The target is mitochondrial methylmalonyl-CoA epimerase from Digenea, or possibly one domain of it: MLAKLQPLLCSFARGLSTKPWKVTGLNHVAMVVPDVEKAATFYRDTFGVQVDKPFTAEAHGVHVAFVHMGNTKIELISPIDEHSPVAKFLERNKSGGLHHICVEVDDLRGAVEGIKKKNLRFLAPEPKVGACGLPVIFMHPKDANGVLIELEASHSTEGH

The starting design is an 85-residue minibinder: QSNSDAALFPDGMLAYELRRAAELRRRRGESEGEETEEDEEEIEELERAADELERIESAGGSYEEYERAAAEYRRRYREPLRELQ

Structure prediction before any mutation:
């Protein structure tokens, strides 16, 4: 009897309220490294994981390689030059380090609006296209326990 | 230097984008074979804005100083930044 009630209660709640945004996954953990090629080789050789071919995201000022970890990715990033967005990070952390996490959300606009209503800040006024071609925006790290949290749209919304 | 706040600069993207906007305008001027004093001044303003953001980050300036400058430059240079998209 309890199992029959749970599906019904969920249906009523969804039908009577707005569709809240939600986290749909951890898209990646980003690490700044001095040399993306060397780091990619380390992960491939040490852990036997799939590592995509490195590429340059010139619009974002970084070299990138994705390391597949089964349920998420590591995004290895290195600066293309001294003006790269991550150049100062690497100066402060010469061997590299954890830079940010990227959380997928099913409704990026709704997530941004809902988070702002909680008096939590973002680093930019609106989302921009990220290195992978999807909209992204970063939360202010002072509002996120000192962690850079990137929100990324997971995919096109389904028909309602 | 400010202790905790100076270490939390966001992602460095705005300074990088301001430099890309300056470069885009420079390349456009070369391609069209036209250069004006006003075009050179605008390019230099974009580059100075990027330099200022990088200086605040490097000097260990406060987050508030960085955000104030960043907000002003996003407003002032909205059009050049939009052209990158």
């Amino acid at each position: 009897m309890l199992a029959k009630l749970q599906p019904l209660l969920c249906s009523f709640a969804r039908g009577l309220s707005t569709k809240p945004w939600k986290v749909t996954g951890l898209n990646h953990v980003a690490m700044v490294v001095p040399d993306v090629e060397k780091a990619a080789t380390f992960y491939r050789d040490t852990f036997g994981v799939q590592v995509d071919k490195p590429f340059t995201a010139e619009a974002h000022g970084v070299h990138v390689a994705f390391v597949h970890m089964g349920n998420t990715k590591i995004e290895l990033i290195s600066p293309i030059d001294e003006h790269s967005p991550v150049a100062k990070f690497l100066e402060r952390n010469k061997s590299g380090g954890l830079h940010h996490i990227c959380v997928e959300v099913d409704d990026l606009r709704g997530a941004v609006e809902g988070i702002k209503k909680k008096n939590l800040r973002f680093l930019a006024p609106e989302p921009k296209v990220g290195a992978c071609g999807l909209p992204v925006i970063f939360m202010h790290p002072k509002d996120a326990n000192g962690v850079l949290i990137e929100l990324e749209a997971s995919h096109s919304t389904e028909g309602h | 230097q400010s202790n905790s706040d100076a270490a939390l600069f966001p992602d460095g993207m705005l300074a990088y984008e301001l430099r890309r906007a300056a470069e885009l305008r420079r390349r456009r001027g070369e391609s069209e074979g036209e250069e004006t004093e006003e075009d050179e001044e605008e390019i230099e303003e974009l580059e100075r804005a990027a330099d200022e953001l990088e200086r605040i980050e490097s000097a260990g300036g406060s987050y508030e100083e960085y955000e104030r400058a960043a907000a002003e430059y996003r407003r002032r240079y909205r059009e050049p930044l939009r052209e990158l998209q």

The site on the target includes a patch around Ala59, His60, His83 and Pro85, which faces binder helix 1, and the basic helical pair Lys88 and Arg92, which faces helix 2. Helix 3 and the binder's N-terminal loop meet a surface formed by target Leu123, His140, Pro141 and Lys142. All structures and outcomes are computed, with each verdict resting on a predicted interface and none on measurement. Each mutant is compared with the parent, the best design up to that point.

Y16N replaces a helix 1 tyrosine that hydrogen-bonds to the backbone of target Glu58 and lies against His60, Gly61, Ser84 and Pro85. The swap is predicted to destabilize the complex severely, and no reliable binding mode emerges. Asparagine can form hydrogen bonds, but it probably lacks the reach and surface of the ring.

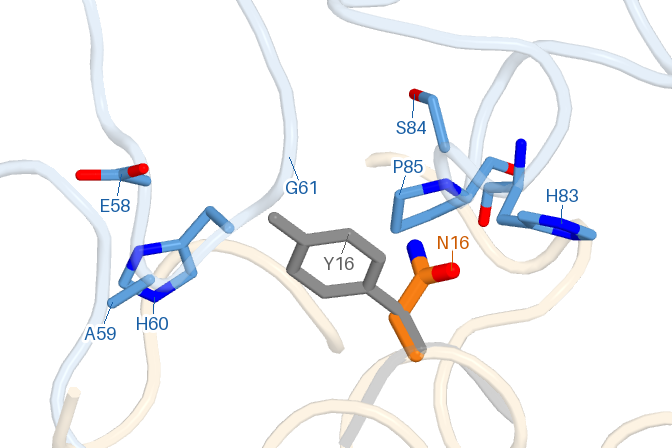
Y16N, overlaid on the parent's pose near target Glu58, His60 and Pro85, with the old side chain gray, the new one orange and target residues blue. Each close-up shows one of several predicted models, with close polar atoms joined by dashes; the text counts only contacts that most of the models share.

Y16T puts a small, branched alcohol in place of the same tyrosine. This mutant is far inferior by the score and cannot be placed on the target with confidence. A hydroxyl so close to the helix presumably cannot reach the target backbone, and the space filled by the ring is left empty.

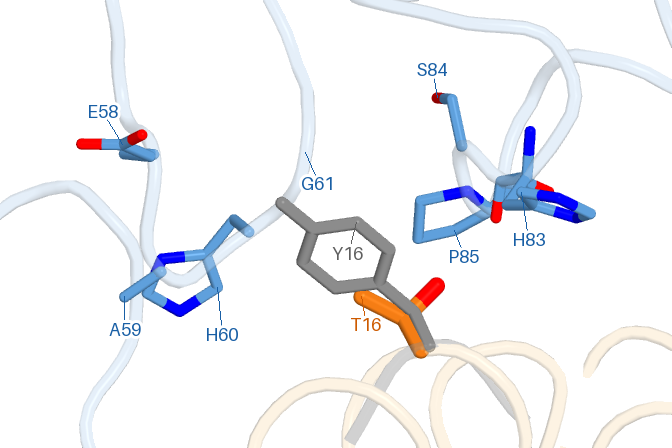
Y16T, overlaid on the parent's pose near target Glu58, His60 and Pro85.

Y16M is paired with E17Y, which removes the neighboring salt bridge to target Lys128. Predicted affinity is much lower, and the docking is again uncertain. Methionine offers length and hydrophobicity without a flat ring or hydroxyl, although its effect cannot be separated from the loss of the acid.

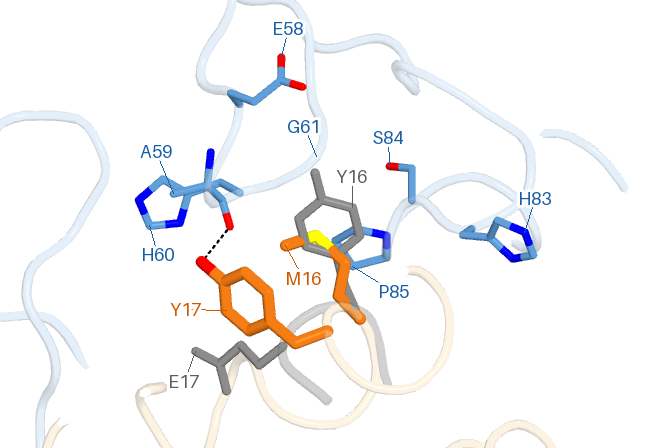
Y16M and E17Y, shown with target Glu58, His60 and Pro85.

R20M alters a helix 1 arginine that rests against target Ala59. The mutant is expected to be a weaker binder. Methionine keeps that contact, so packing does not explain the loss, and the charged, polar tip of arginine may matter.

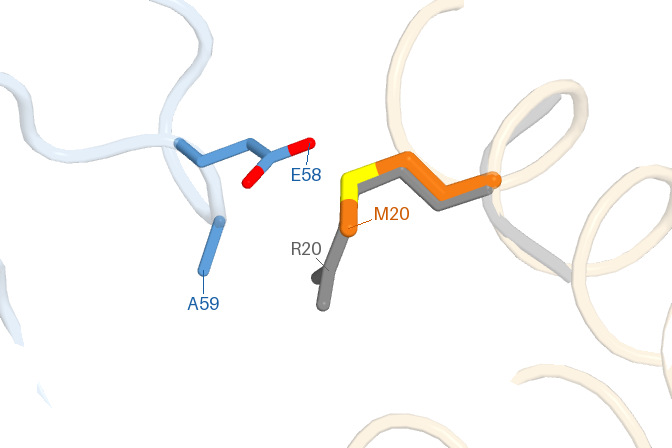
R20M beside target Glu58 and Ala59.

D11M and R74V are introduced together. Binder Asp11, in the N-terminal loop, only grazes target Pro85, Leu123 and Phe138. Arg74, in helix 3, hydrogen-bonds to the backbone of target Leu123 and touches Pro125, close to the like charge of Lys128. The score is essentially unchanged, and the parent is retained. Neither new residue holds a steady contact, and the binder shifts. Its Asp5 gains a salt bridge to target Arg92 and contact with Phe89, while its Glu57 loses the bridge to Arg92 and its Leu8 leaves Pro141. These gains and losses may roughly cancel.

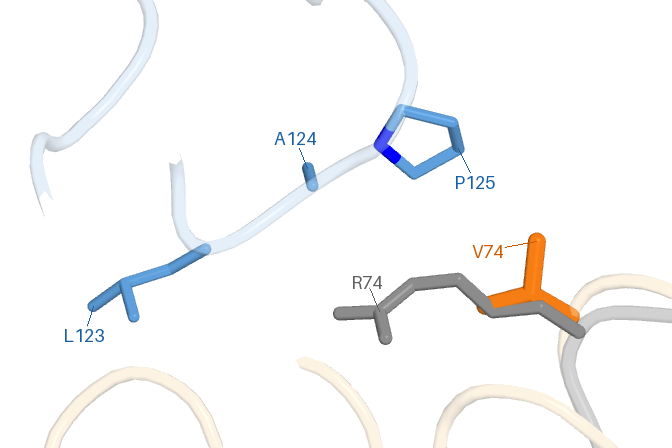
R74V from the double mutant, with target Leu123, Ala124 and Pro125.

R74V alone removes the same backbone hydrogen bond while leaving binder Asp11 in place. It is predicted to destabilize the complex. Valine makes no lasting contact, and binder Glu57 loses target Lys88 and Arg92, although Asp11 now meets target Phe138. The reach of arginine seems worth the nearby like charge, but the preceding mutant suggests that its loss can be offset when D11M is also present.

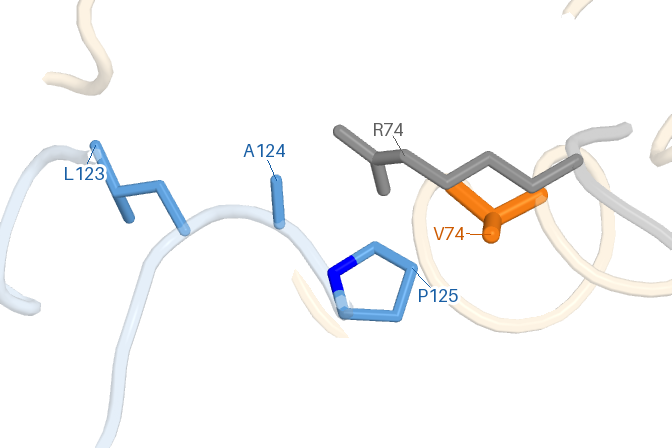
R74V as a single swap, with target Leu123, Ala124 and Pro125.

E57K reverses the charge of a helix 2 glutamate that lies against target Lys88 and forms a salt bridge with Arg92. A much weaker binder is expected, and no dependable pose is found. Repulsion between the new lysine and this basic pair is the likely cause.

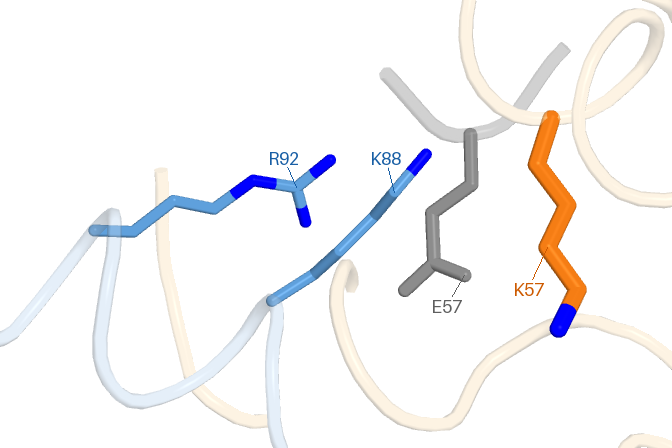
E57K with target Lys88 and Arg92.

M13F enlarges a helix 1 residue that contacts target His60 and Pro85, while S58N changes a helix 2 serine that just brushes target Lys88. The pair is far inferior by the score. Phenylalanine keeps Pro85 and trades His60 for target His99 and Phe138, and asparagine hydrogen-bonds to Lys88. The binder also moves, pulling its Tyr16 off target Ser84. The new contacts may come at the expense of the overall fit, though neither swap can be singled out.

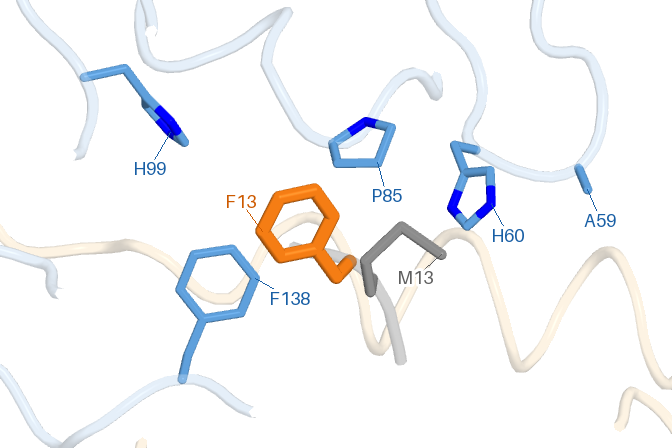
M13F with target His60, Pro85, His99 and Phe138.

L8S shortens a loop leucine that sits against target Pro141 and Lys142. Predicted affinity is about the same, and the swap is not kept. Serine retains only a glancing contact with Pro141, which suggests that the leucine's packing contributes little.

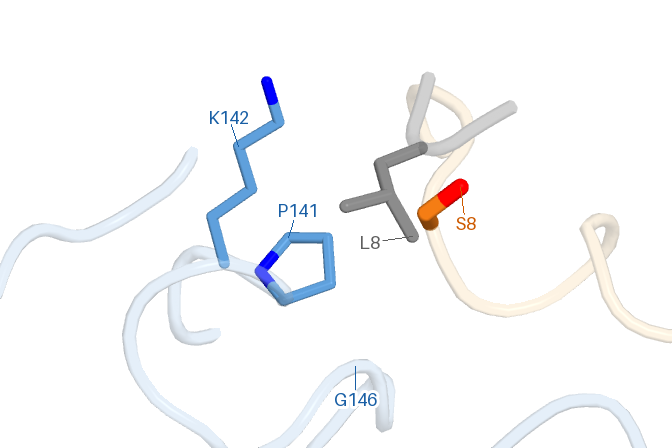
L8S near target Pro141, Lys142 and Gly146.

Y16M returns alongside S58D, replacing both the tyrosine on the target's His60 and Pro85 patch and the serine at the edge of target Lys88. The combination is predicted to destabilize the complex greatly and yields no trustworthy pose. An acid near Lys88 is chemically reasonable, but any benefit is hidden. Given the single swaps at position 16, loss of the tyrosine is the more likely cause.

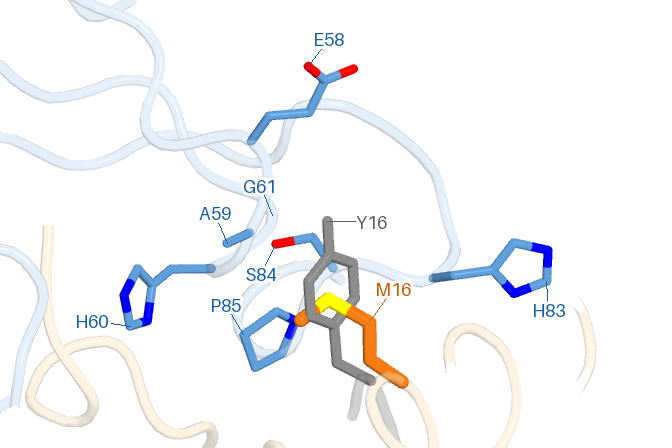
Y16M with target Glu58, His60 and Pro85.

E57R and R74I replace the binder's salt bridge partner for target Arg92 and its hydrogen bond donor to the Leu123 backbone. Predicted affinity falls sharply, and the binder's placement is unresolved. The result resembles that of E57K and fits repulsion at position 57, although the shorter residue at 74 may add to the loss.

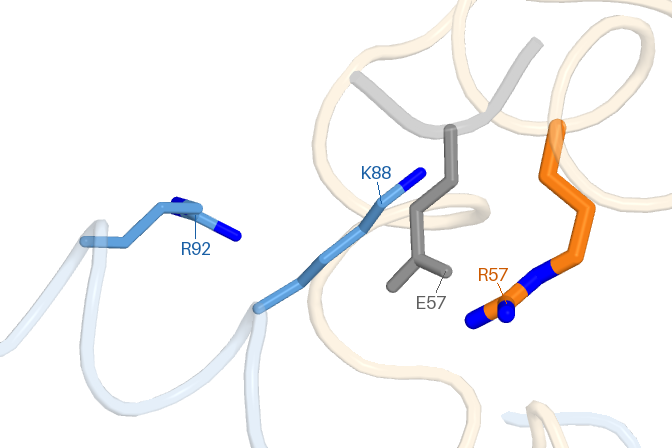
E57R with target Lys88 and Arg92.

D5Q neutralizes a loop aspartate that forms a salt bridge with target Lys142. By the score, mutant and parent are about level, so the parent stays. Glutamine finds no steady partner and binder Leu8 slips off target Pro141, while Tyr16 gains contact with target His83. The salt bridge appears dispensable here, perhaps because it is exposed to solvent.

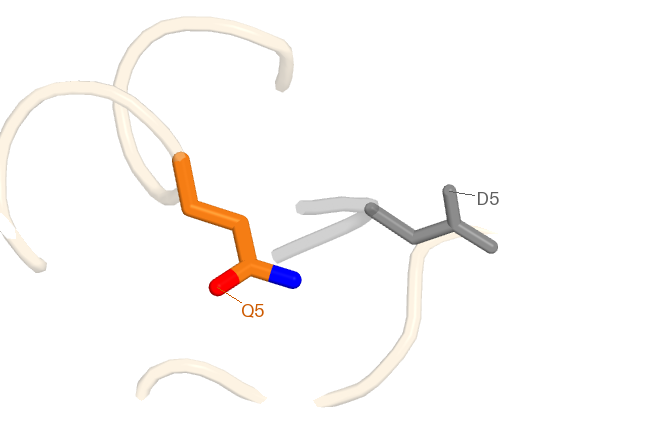
D5Q, with the parent overlaid on the mutant's pose and no target residue close enough to be drawn.

E67L makes a helix 3 position hydrophobic where glutamate only skims target Leu123. The mutant is expected to bind more weakly. Leucine does settle against Leu123, but binder Tyr63 loses its hydrogen bond to target His140. The added nonpolar contact may not repay leaving this histidine without a polar partner.

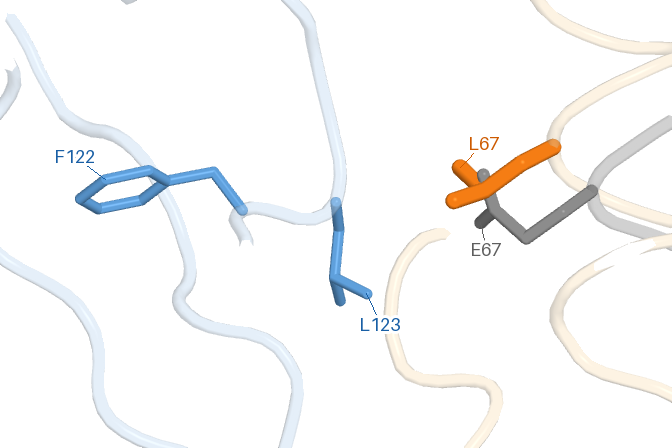
E67L beside target Phe122 and Leu123.

E57D and E67D each shorten an acid by one methylene, the first facing target Lys88 and Arg92 and the second at the margin of Leu123. Together they are predicted to stabilize the complex, and this mutant becomes the parent. Asp57 keeps the Lys88 contact and the Arg92 salt bridge, and adds a backbone hydrogen bond with Arg92. Asp67 takes over from binder Tyr63 as the hydrogen bond partner of target His140. In the binder's loop, Leu8 leaves target Pro141, while Phe9 comes to rest on target Phe89, His99 and Leu148. The shorter acids may allow a closer fit, but the gain cannot be assigned to either one.

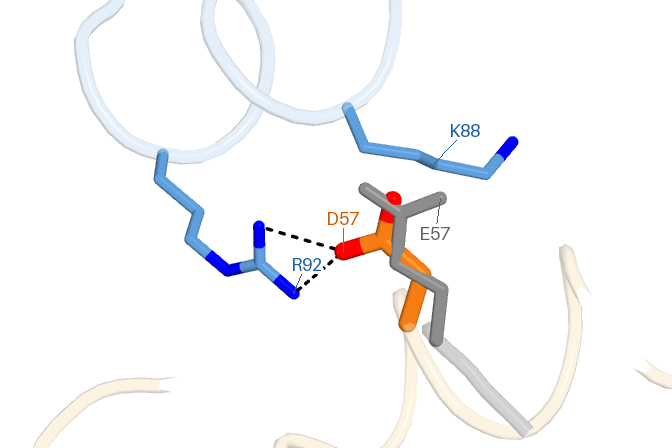
E57D with target Lys88 and Arg92.

Y63W enlarges a helix 3 aromatic residue that now lies against target His140, Pro141 and Lys142. The mutant is superior by the score and becomes the parent, carrying both aspartates forward. Tryptophan keeps those contacts and extends to target Leu123, and binder Ala6 gains contact with Lys142. The broader ring probably covers this surface better, and with Asp67 serving His140 there is little need for the tyrosine hydroxyl.

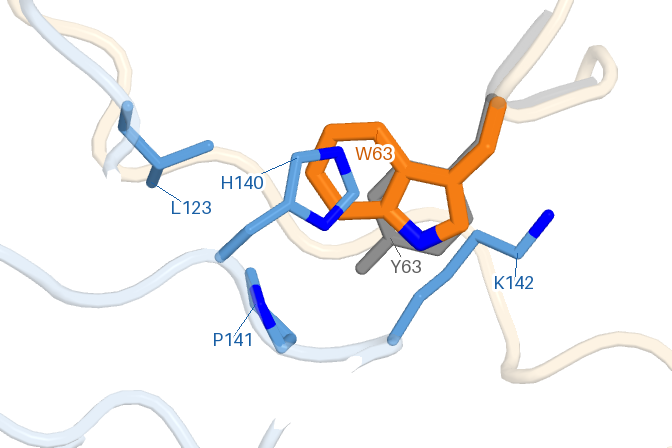
Y63W with target Leu123, His140, Pro141 and Lys142.

D5Q is now made in this parent, where binder Asp5 has no steady contact with the target. Predicted affinity is lower. Glutamine comes only marginally within reach of target Gly146, and the contacts do not explain the decline. Since the same swap was neutral earlier, its effect appears to depend on the rest of the design.

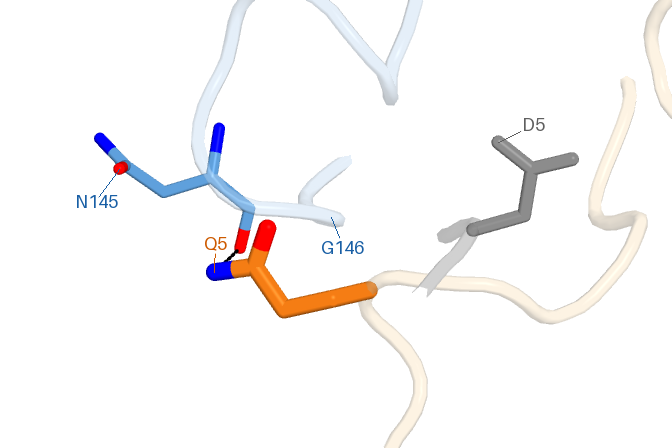
D5Q near target Asn145 and Gly146, with the parent overlaid on the mutant's pose.

Y16F and E17S remove the hydroxyl from the tyrosine bonded to the backbone of target Glu58, along with the acid paired with target Lys128. The mutant is expected to be a far weaker binder. In a shifted pose, phenylalanine has no persistent contact and serine merely grazes target Cys132. Binder Ala6 and Met13 also lose target Lys142 and His60, respectively. A ring alone may be insufficient to position helix 1, though the missing salt bridge could be equally responsible.

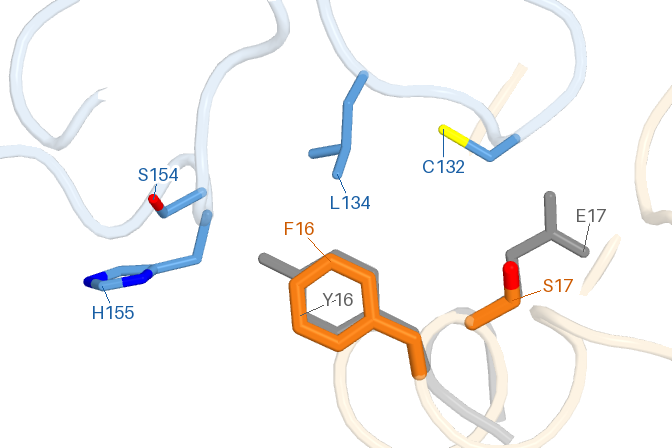
Y16F and E17S near target Cys132, Leu134, Ser154 and His155, with the parent overlaid on the mutant's pose.

W63Y and D67L replace the tryptophan spanning target Leu123, His140, Pro141 and Lys142 and the aspartate bonded to His140. They are predicted to destabilize the complex strongly. Tyrosine touches only His140 and Lys142, and leucine leans on Leu123. The pose shifts, separating binder Ala6 from target Lys142 and Phe9 from target His99. Reduced aromatic coverage and the loss of a polar partner for His140 probably both contribute, in line with the earlier single swaps at these positions.

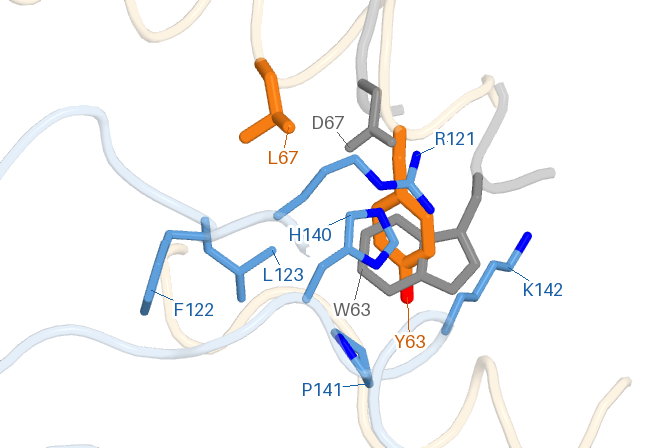
W63Y and D67L with target Leu123, His140, Pro141 and Lys142.

The best design carries E57D, Y63W and E67D. It is far superior to the starting design by the score, and its interface is predicted with confidence.

Its sequence is: QSNSDAALFPDGMLAYELRRAAELRRRRGESEGEETEEDEEEIEELERAADELERIDSAGGSWEEYDRAAAEYRRRYREPLRELQ

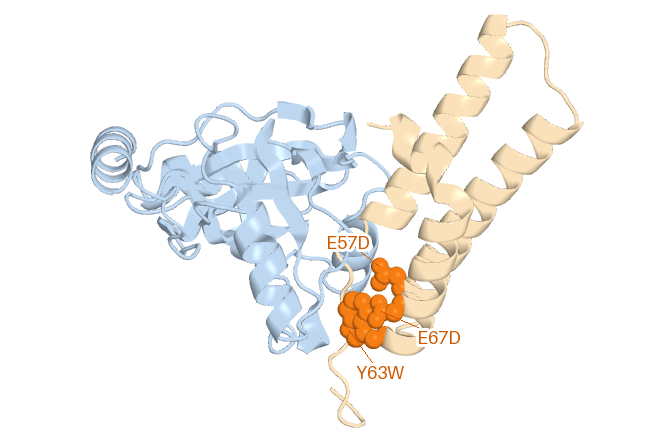
The whole final complex, with the target pale blue, the binder pale orange and side chains that differ from the start as orange spheres.

For this target, the predictions favor aromatic side chains supported by well-placed polar groups. On binder helix 1, position 16 calls for tyrosine, whose ring covers the target's His60 and Pro85 patch while it bonds to the Glu58 backbone. Every mutant lacking it fares much worse. Met13, Glu17 and Arg20 are best retained, although only Arg20 is tested alone. On helix 2, position 57 favors an acid facing target Lys88 and Arg92, with aspartate in the best design. On helix 3, the preferred arrangement is tryptophan at 63 across target Leu123 and the His140 to Lys142 stretch, aspartate at 67 bonded to His140, and arginine at 74 reaching the Leu123 backbone.

Binder Phe9, Arg19 and Glu54 also contact the target in the final model but are not varied. Position 8 tolerates serine in the starting design, whereas Asp5 is better kept in the final one. The predictions argue against small residues at 16, positive charge at 57 and leucine at 67, and against adding local contacts at the cost of those that hold the binder in place.